Interviewer: How does a small protein grip a surface where charged side chains, exposed backbone and hydrophobic patches lie side by side? That is the problem posed by this Transposase IS200-like domain-containing protein from Chitinophaga.

The target sequence is MELFTASCSNNRLLLRKYEHKEIIMNSLAFMVREKRIWLYGYVIMEDEFHLLWKKQPAWEHKNIRQMLLKFTAQQIKRSLWAGDRKELELYRSQLHDRQFQFWEKTAFSAAIPDADAAEEKLAQLHEVPVSAGFCNGVTDYTFSSAAFYQEGYDPEGIMTHYHHCFPELSENC

The starting minibinder is NDDDDYDEFSEKDKKFFFKLFEEFKEKYGDSDNWKEEFKKFFKEKLKDTKFKDNYKEIINTLLKVYILFFP

Backbone model:
Amino acid sequence: MELFTASCSNNRLLLRKYEHKEIIMNSLAFMVREKRIWLYGYVIMEDEFHLLWKKQPAWEHKNIRQMLLKFTAQQIKRSLWAGDRKELELYRSQLHDRQFQFWEKTAFSAAIPDADAAEEKLAQLHEVPVSAGFCNGVTDYTFSSAAFYQEGYDPEGIMTHYHHCFPELSENC
Amino acid sequence: NDDDDYDEFSEKDKKFFFKLFEEFKEKYGDSDNWKEEFKKFFKEKLKDTKFKDNYKEIINTLLKVYILFFP
């Protein structure tokens, strides 16, 4: 299991539009349905998102972070091209090899070593929208996995409980 | 594809950042203006590293990680 954090370029509120948050969620749902990842947790903010996830064995040698960021960048570009070309120009790259850059070049990942660490990170992750003032309770934020853990809410069937990654004895999987 | 490869921090760099998070928390964690102190502290710590030319991007990412790990 790893924690993955991606930030929008230059602290811009790229994900303020629900359509752009939905692009992230739809991309994650695709990766889960294609058996590329297990998704254990998420929160999608206006300028960043956080995931708790793991590669499935068939995808162990693939860069799933790169796949997600490139695919979502392409979908967001299409959305802004069709709907808001002024906003699209804010993301024009100074680099020779690309027209636009929506994500910061360097993302953060950290290994989550055990179930206690995973539980702690999920709790902290779910509090991010509350601490930022977007909602009063962790289950009140739409783009959060909190409702899955507290209420069993997963209408798309994309969530896996974090205990799946840390069975008491790995031989019991 | 319009995008280049996205980079990741090495394990050595992550250990370096988490050590700095602990030092920052101890010295400034209770300050009312800790976010401004965070930016100043990390700007000073990164200026003589391989991050000297992109420290603004790095600091923004580190702040988001710090909030998540050091609530």
């Amino acid at each position: 299991m790893e924690l993955f954090t991606a930030s929008c370029s230059n602290n811009r509120l790229l994900l303020r539009k629900y359509e752009h948050k939905e692009i992230i969620m739809n991309s994650l749902a695709f990766m889960v349905r294609e058996k590329r990842i297990w998704l254990y947790g998420y929160v999608i903010m206006e300028d960043e998102f956080h995931l708790l996830w793991k590669k499935q064995p068939a995808w162990e040698h693939k860069n799933i972070r790169q796949m997600l960021l490139k695919f979502t960048a392409q979908q967001i570009k299409r959305s802004l091209w069709a709907g808001d070309r002024k906003e699209l120009e804010l993301y024009r790259s100074q680099l020779h090899d690309r027209q636009f850059q929506f994500w910061e070049k360097t993302a953060f990942s950290a290994a989550i070593p055990d179930a206690d660490a995973a539980e702690e990170k999920l709790a902290q992750l779910h509090e991010v929208p509350v601490s930022a003032g977007f909602c009063n309770g962790v289950t009140d934020y739409t783009f959060s996995s909190a409702a899955f853990y507290q209420e069993g809410y997963d209408p798309e069937g994309i969530m896996t409980h974090y205990h799946h990654c840390f069975p008491e004895l790995s031989e019991n999987c | 594809n319009d995008d280049d490869d996205y980079d990741e921090f090495s394990e050595k760099d992550k250990k370096f950042f988490f050590k700095l998070f602990e030092e920052f928390k101890e010295k400034y964690g209770d300050s009312d203006n800790w976010k401004e102190e965070f930016k100043k502290f990390f700007k000073e710590k990164l200026k003589d590293t391989k991050f000297k030319d992109n420290y603004k991007e790095i600091i923004n990412t580190l702040l988001k990680v710090y909030i998540l790990f050091f609530p």

Designer: The binder lays its acidic N-terminal loop against target R65, K70 and R98, while helix 3 meets a polar patch around target D47 and a hydrophobic one around L3. Every structure and effect here comes from prediction, with no binding measured.

Interviewer: What do the binder mutations E57->F and L68->F do?

Designer: They give a predicted loss. In the parent sequence, both sit in helix 3, E57 against the like-charged target E104 and L68 against target L3, H50, Q124 and L125. The mutant cannot be placed reliably, so crowding by the rings is only a guess.

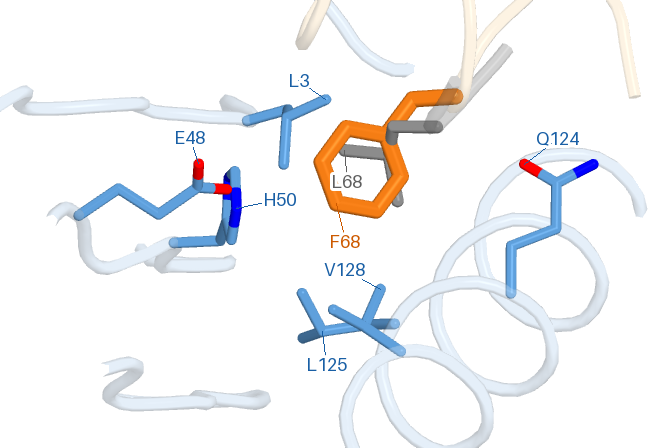
Binder L68->F near target L3, H50 and L125, with the old side chain gray, the new one orange and target residues blue. Dashes in these pictures mark polar contacts in a single prediction; the description keeps to bonds found in a majority of the models.

Interviewer: And N60->S with V65->Y, in the same helix?

Designer: Predicted affinity decreases. Binder N60 hydrogen-bonds to target N11, and V65 rests on target F108. No dependable arrangement emerges for the mutant; serine may be too short, or tyrosine too bulky.

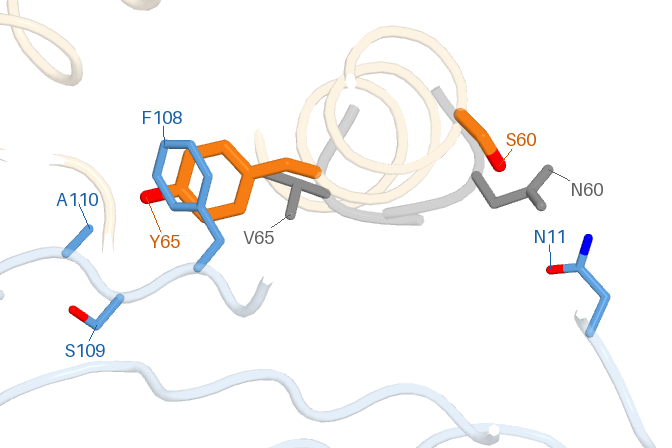
Binder V65->Y and N60->S near target N11 and F108.

Interviewer: What about D7->N with K64->E?

Designer: That pair is expected to hurt. Binder D7, in the loop, pairs its backbone with target K105 and A107, while K64 in helix 3 forms salt bridges with target D47 and E48. The mutant's placement is uncertain, but glutamate would plausibly repel those acids.

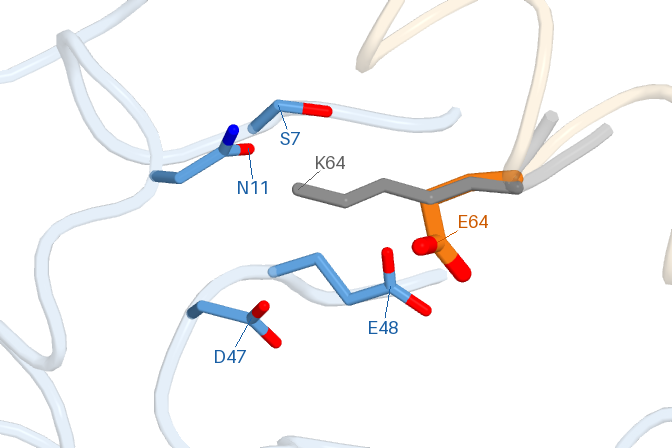
Binder K64->E near target S7, D47 and E48.

Interviewer: How do E8->H and F18->H fare?

Designer: By the model, this mutant is less likely to bind. Binder E8 in the loop forms a salt bridge with target R65, and F18 in helix 1 touches target F108. Histidine, mostly neutral yet polar, could weaken either interaction, though its contacts are unresolved.

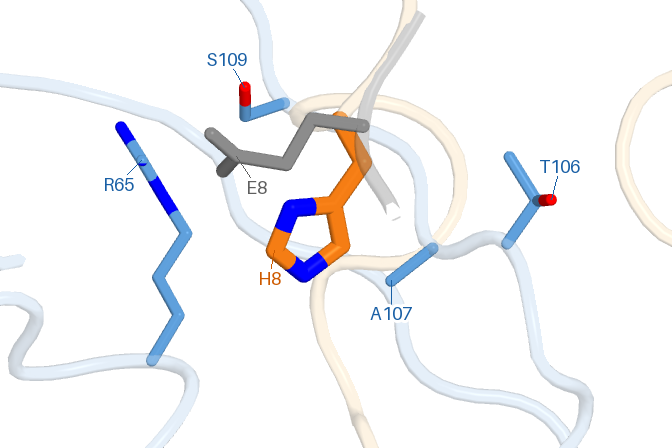
Binder E8->H near target R65 and T106, with the mutant laid onto the parent's pose.

Interviewer: Suppose we take F9->Y and E57->K.

Designer: Predicted affinity is about level, so the parent sequence stays. In the loop, F9 lies across target T106, A107 and F108, whereas Y9 keeps only T106. K57 trades the like-charge approach to target E104 for a hydrogen bond to target N10, and the binder shifts. Gains and losses may cancel.

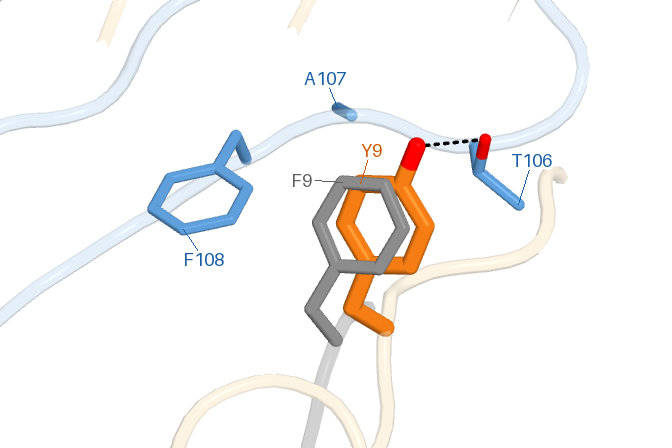
Binder F9->Y near target T106, A107 and F108.

Interviewer: What happens with Y6->E and K14->Q?

Designer: There is a predicted loss. Loop residue Y6 nestles among target Q66, L69, W103 and K105, and K14 in helix 1 hydrogen-bonds to target S109. Removing the ring or shortening the donor might be responsible, but the mutant has no trustworthy pose to show which.

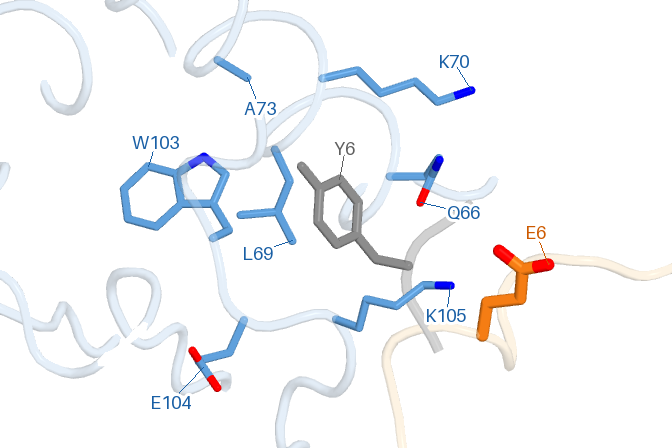
Binder Y6->E near target Q66, L69 and W103, with the mutant laid onto the parent's pose.

Interviewer: And E8->D with K64->L?

Designer: Predicted affinity falls, and the binding geometry becomes unclear. Aspartate keeps the charge but has less reach toward target R65. Leucine can replace neither lysine's salt bridges nor its hydrogen bond to target S7. Either could matter.

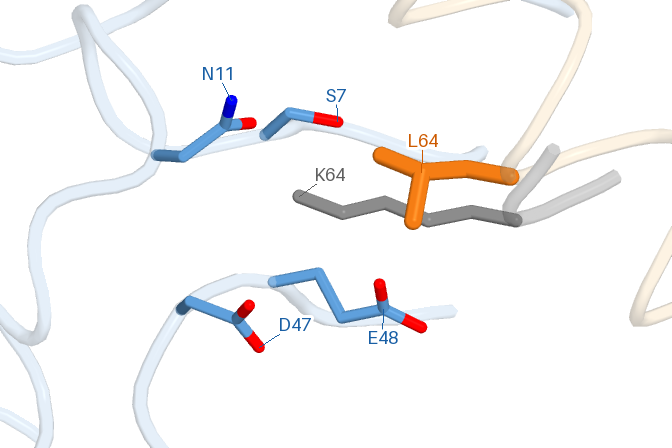
Binder K64->L near target S7, D47 and E48.

Interviewer: What of D4->Y and E8->W, both in the loop?

Designer: Little change in binding is expected, and neither is kept. Y4 retains a backbone hydrogen bond to target Q66 but gives up the salt bridge to R98. W8 leaves target R65 for K105 and T106. Binder D7 loses its backbone pairing and takes over the bridge to target R65, which may compensate.

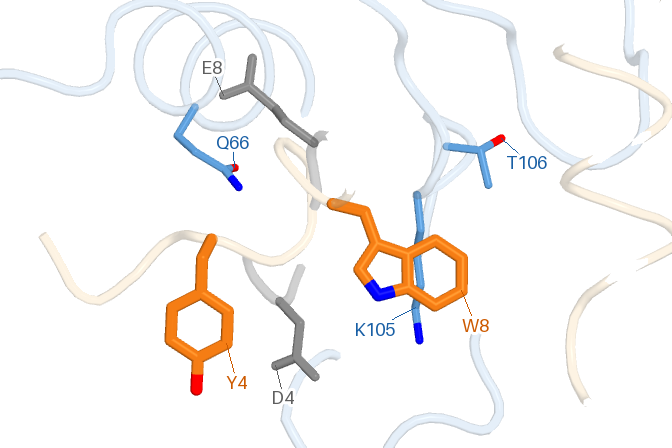
Binder D4->Y and E8->W near target Q66, K105 and T106, with the old binder laid onto the new pose.

Interviewer: How about D7->E with F70->Y?

Designer: Predicted affinity increases, and this becomes the parent sequence. E7 preserves both the negative charge and the backbone pairing with target K105 and A107. Binder position 70, in the C-terminal loop, makes no lasting contact before or after. Binder Y6 now also leans on target K70, which may contribute, but neither mutation can be credited alone.

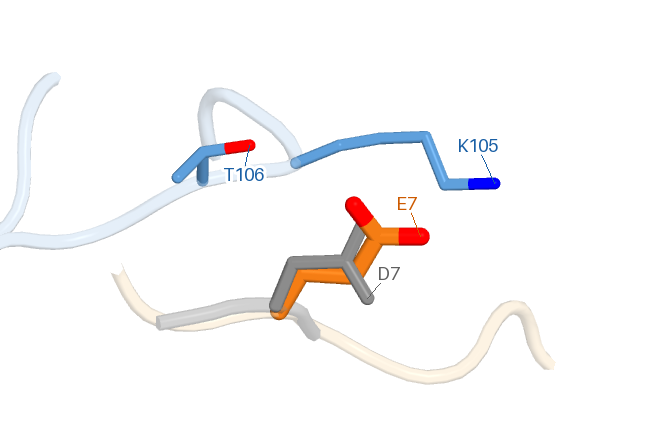
Binder D7->E near target K105 and T106.

Interviewer: On that parent, what do F9->Y and F69->Y do?

Designer: Predicted binding is essentially unchanged, so both are dropped. Y9 keeps target T106 and F108 but loses A107. In helix 3, Y69 keeps target L3 and K121 but loses F108. The rings seem to do much the same job with hydroxyls attached.

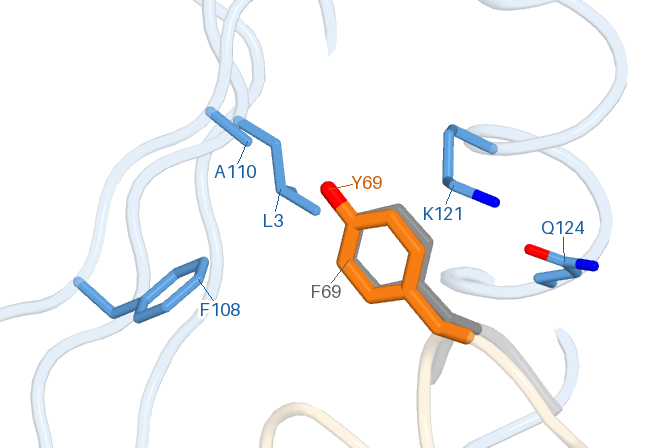
Binder F69->Y near target L3, F108 and K121.

Interviewer: And E57->F with L68->F in this background?

Designer: The predicted loss is large. Here E57 also hydrogen-bonds to the backbone of target K105, which a phenylalanine side chain cannot do, and L68 still occupies the patch around target L3. The mutant finds no convincing position, leaving the cause open.

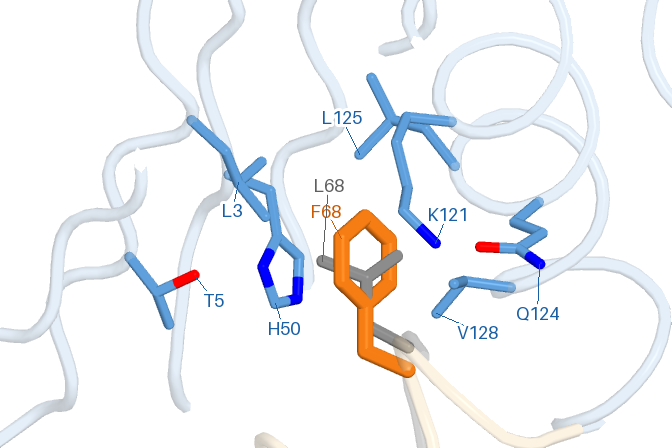
Binder L68->F near target L3, H50 and Q124.

Interviewer: What if L68->F comes with E8->D?

Designer: That too is expected to hurt, with no reliable structure for the complex. The shorter acid may strain the bridge to target R65, or the ring may fit poorly where leucine meets target L125. Each mutation has appeared in another losing pair, but never alone.

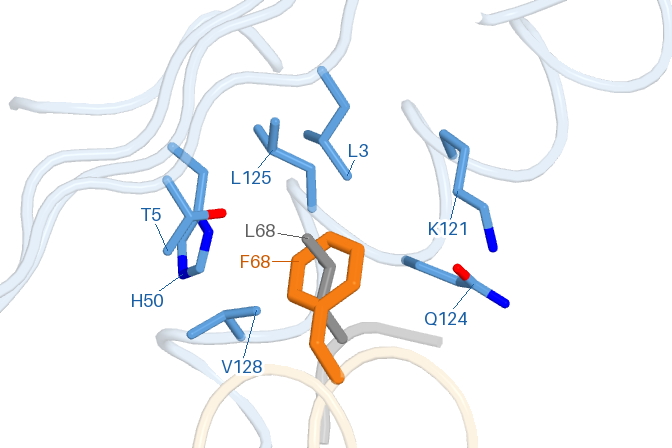
Binder L68->F near target H50, L125 and V128.

Interviewer: What comes of D32->K and I67->P?

Designer: A large predicted gain, and both enter the parent sequence. Position 32 is in a loop and 67 in helix 3, and neither steadily touches the target in either form. Binder N60 gains a hydrogen bond to target E104. Proline can bend a helix and might reposition its neighbours, but the contacts do not explain so large an effect.

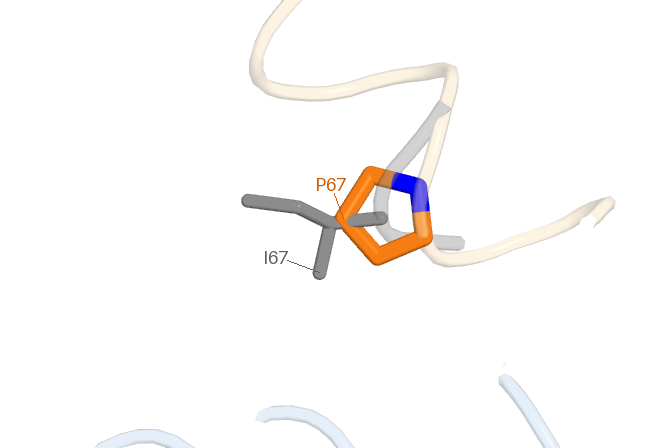
Binder I67->P, with no target residue close enough to draw.

Interviewer: And K14->W with N60->Q?

Designer: Predicted affinity drops sharply. K14 lies against target F108 and hydrogen-bonds to the backbone of S109, while N60 bonds to target N11 and E104. The new contacts cannot be assigned; bulky tryptophan or the longer amide may upset these distance-sensitive bonds.

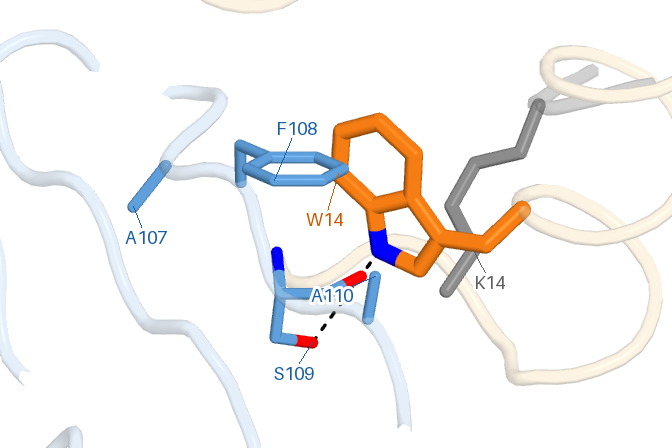
Binder K14->W near target F108 and S109.

Interviewer: How does the current parent take E57->F and L68->F?

Designer: The model makes this mutant far less likely to bind. F68 keeps leucine's neighbours and adds packing against target K121, Q124 and V128. F57 still touches target E104 but loses glutamate's hydrogen bonds to the backbone of target K105 and T106, and binder N60 loses its bond to E104. Those polar losses may outweigh the packing, or the extra contact may reflect crowding.

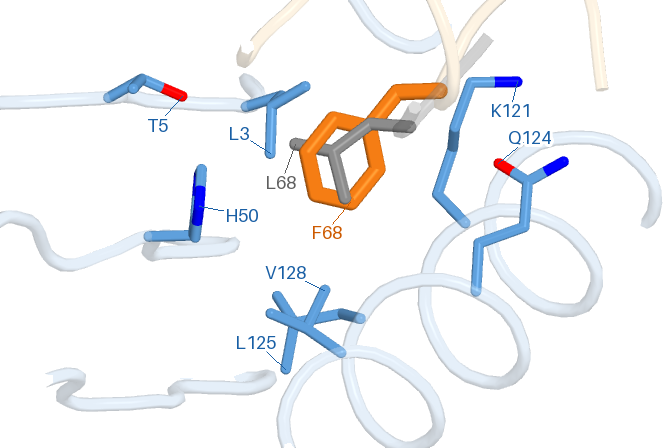
Binder L68->F near target K121, Q124 and V128.

Interviewer: What about F16->W with L63->I?

Designer: They are expected to help, and both are kept. Position 16 is in helix 1 and 63 in helix 3, without persistent target contact before or after. They might improve the binder's own packing, but the interface offers no explanation.

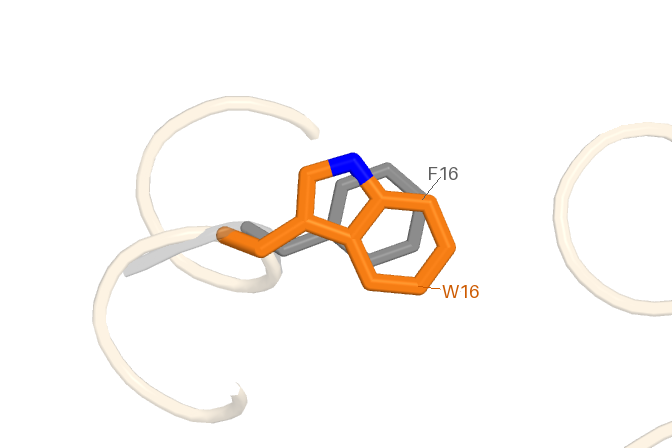
Binder F16->W, with no target residue close enough to draw.

Interviewer: Which design comes out best overall?

Designer: The one carrying D7->E, F16->W, D32->K, L63->I, I67->P and F70->Y. It shows a large predicted gain over the start, and its interface is modelled with confidence.

Its sequence is NDDDDYEEFSEKDKKWFFKLFEEFKEKYGDSKNWKEEFKKFFKEKLKDTKFKDNYKEIINTLIKVYPLFYP

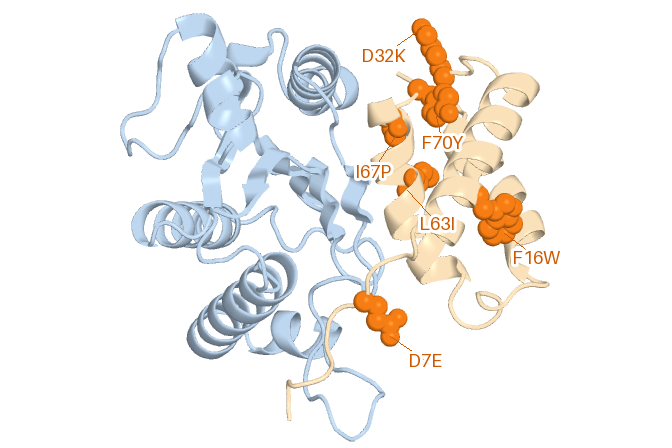
The final complex, with the target pale blue, the binder pale orange and side chains that differ from the start as orange spheres.

Interviewer: So what does this target want from a binder?

Designer: In the binder's loop, the predictions favor acids at 5 and 8 facing target K70 and R65, and backbone at 7 paired with target K105 and A107. Aromatic rings at 6 and 9 meet target W103 and F108, respectively. Binder F18, L62 and V65 also surround F108, with K14 reaching target S109. Along helix 3, they favor asparagine at 60 for target N11 and E104, lysine at 64 for target D47, and leucine at 68 with an aromatic at 69 for the patch around target L3.

They disfavor pairs of mutations that remove the charge at binder 64, replace K14 or N60, or put rings at 65 or 68, although individual blame remains uncertain. The predicted gains all preserve the chemistry of the contacting side chains and mostly alter positions that do not steadily touch the target.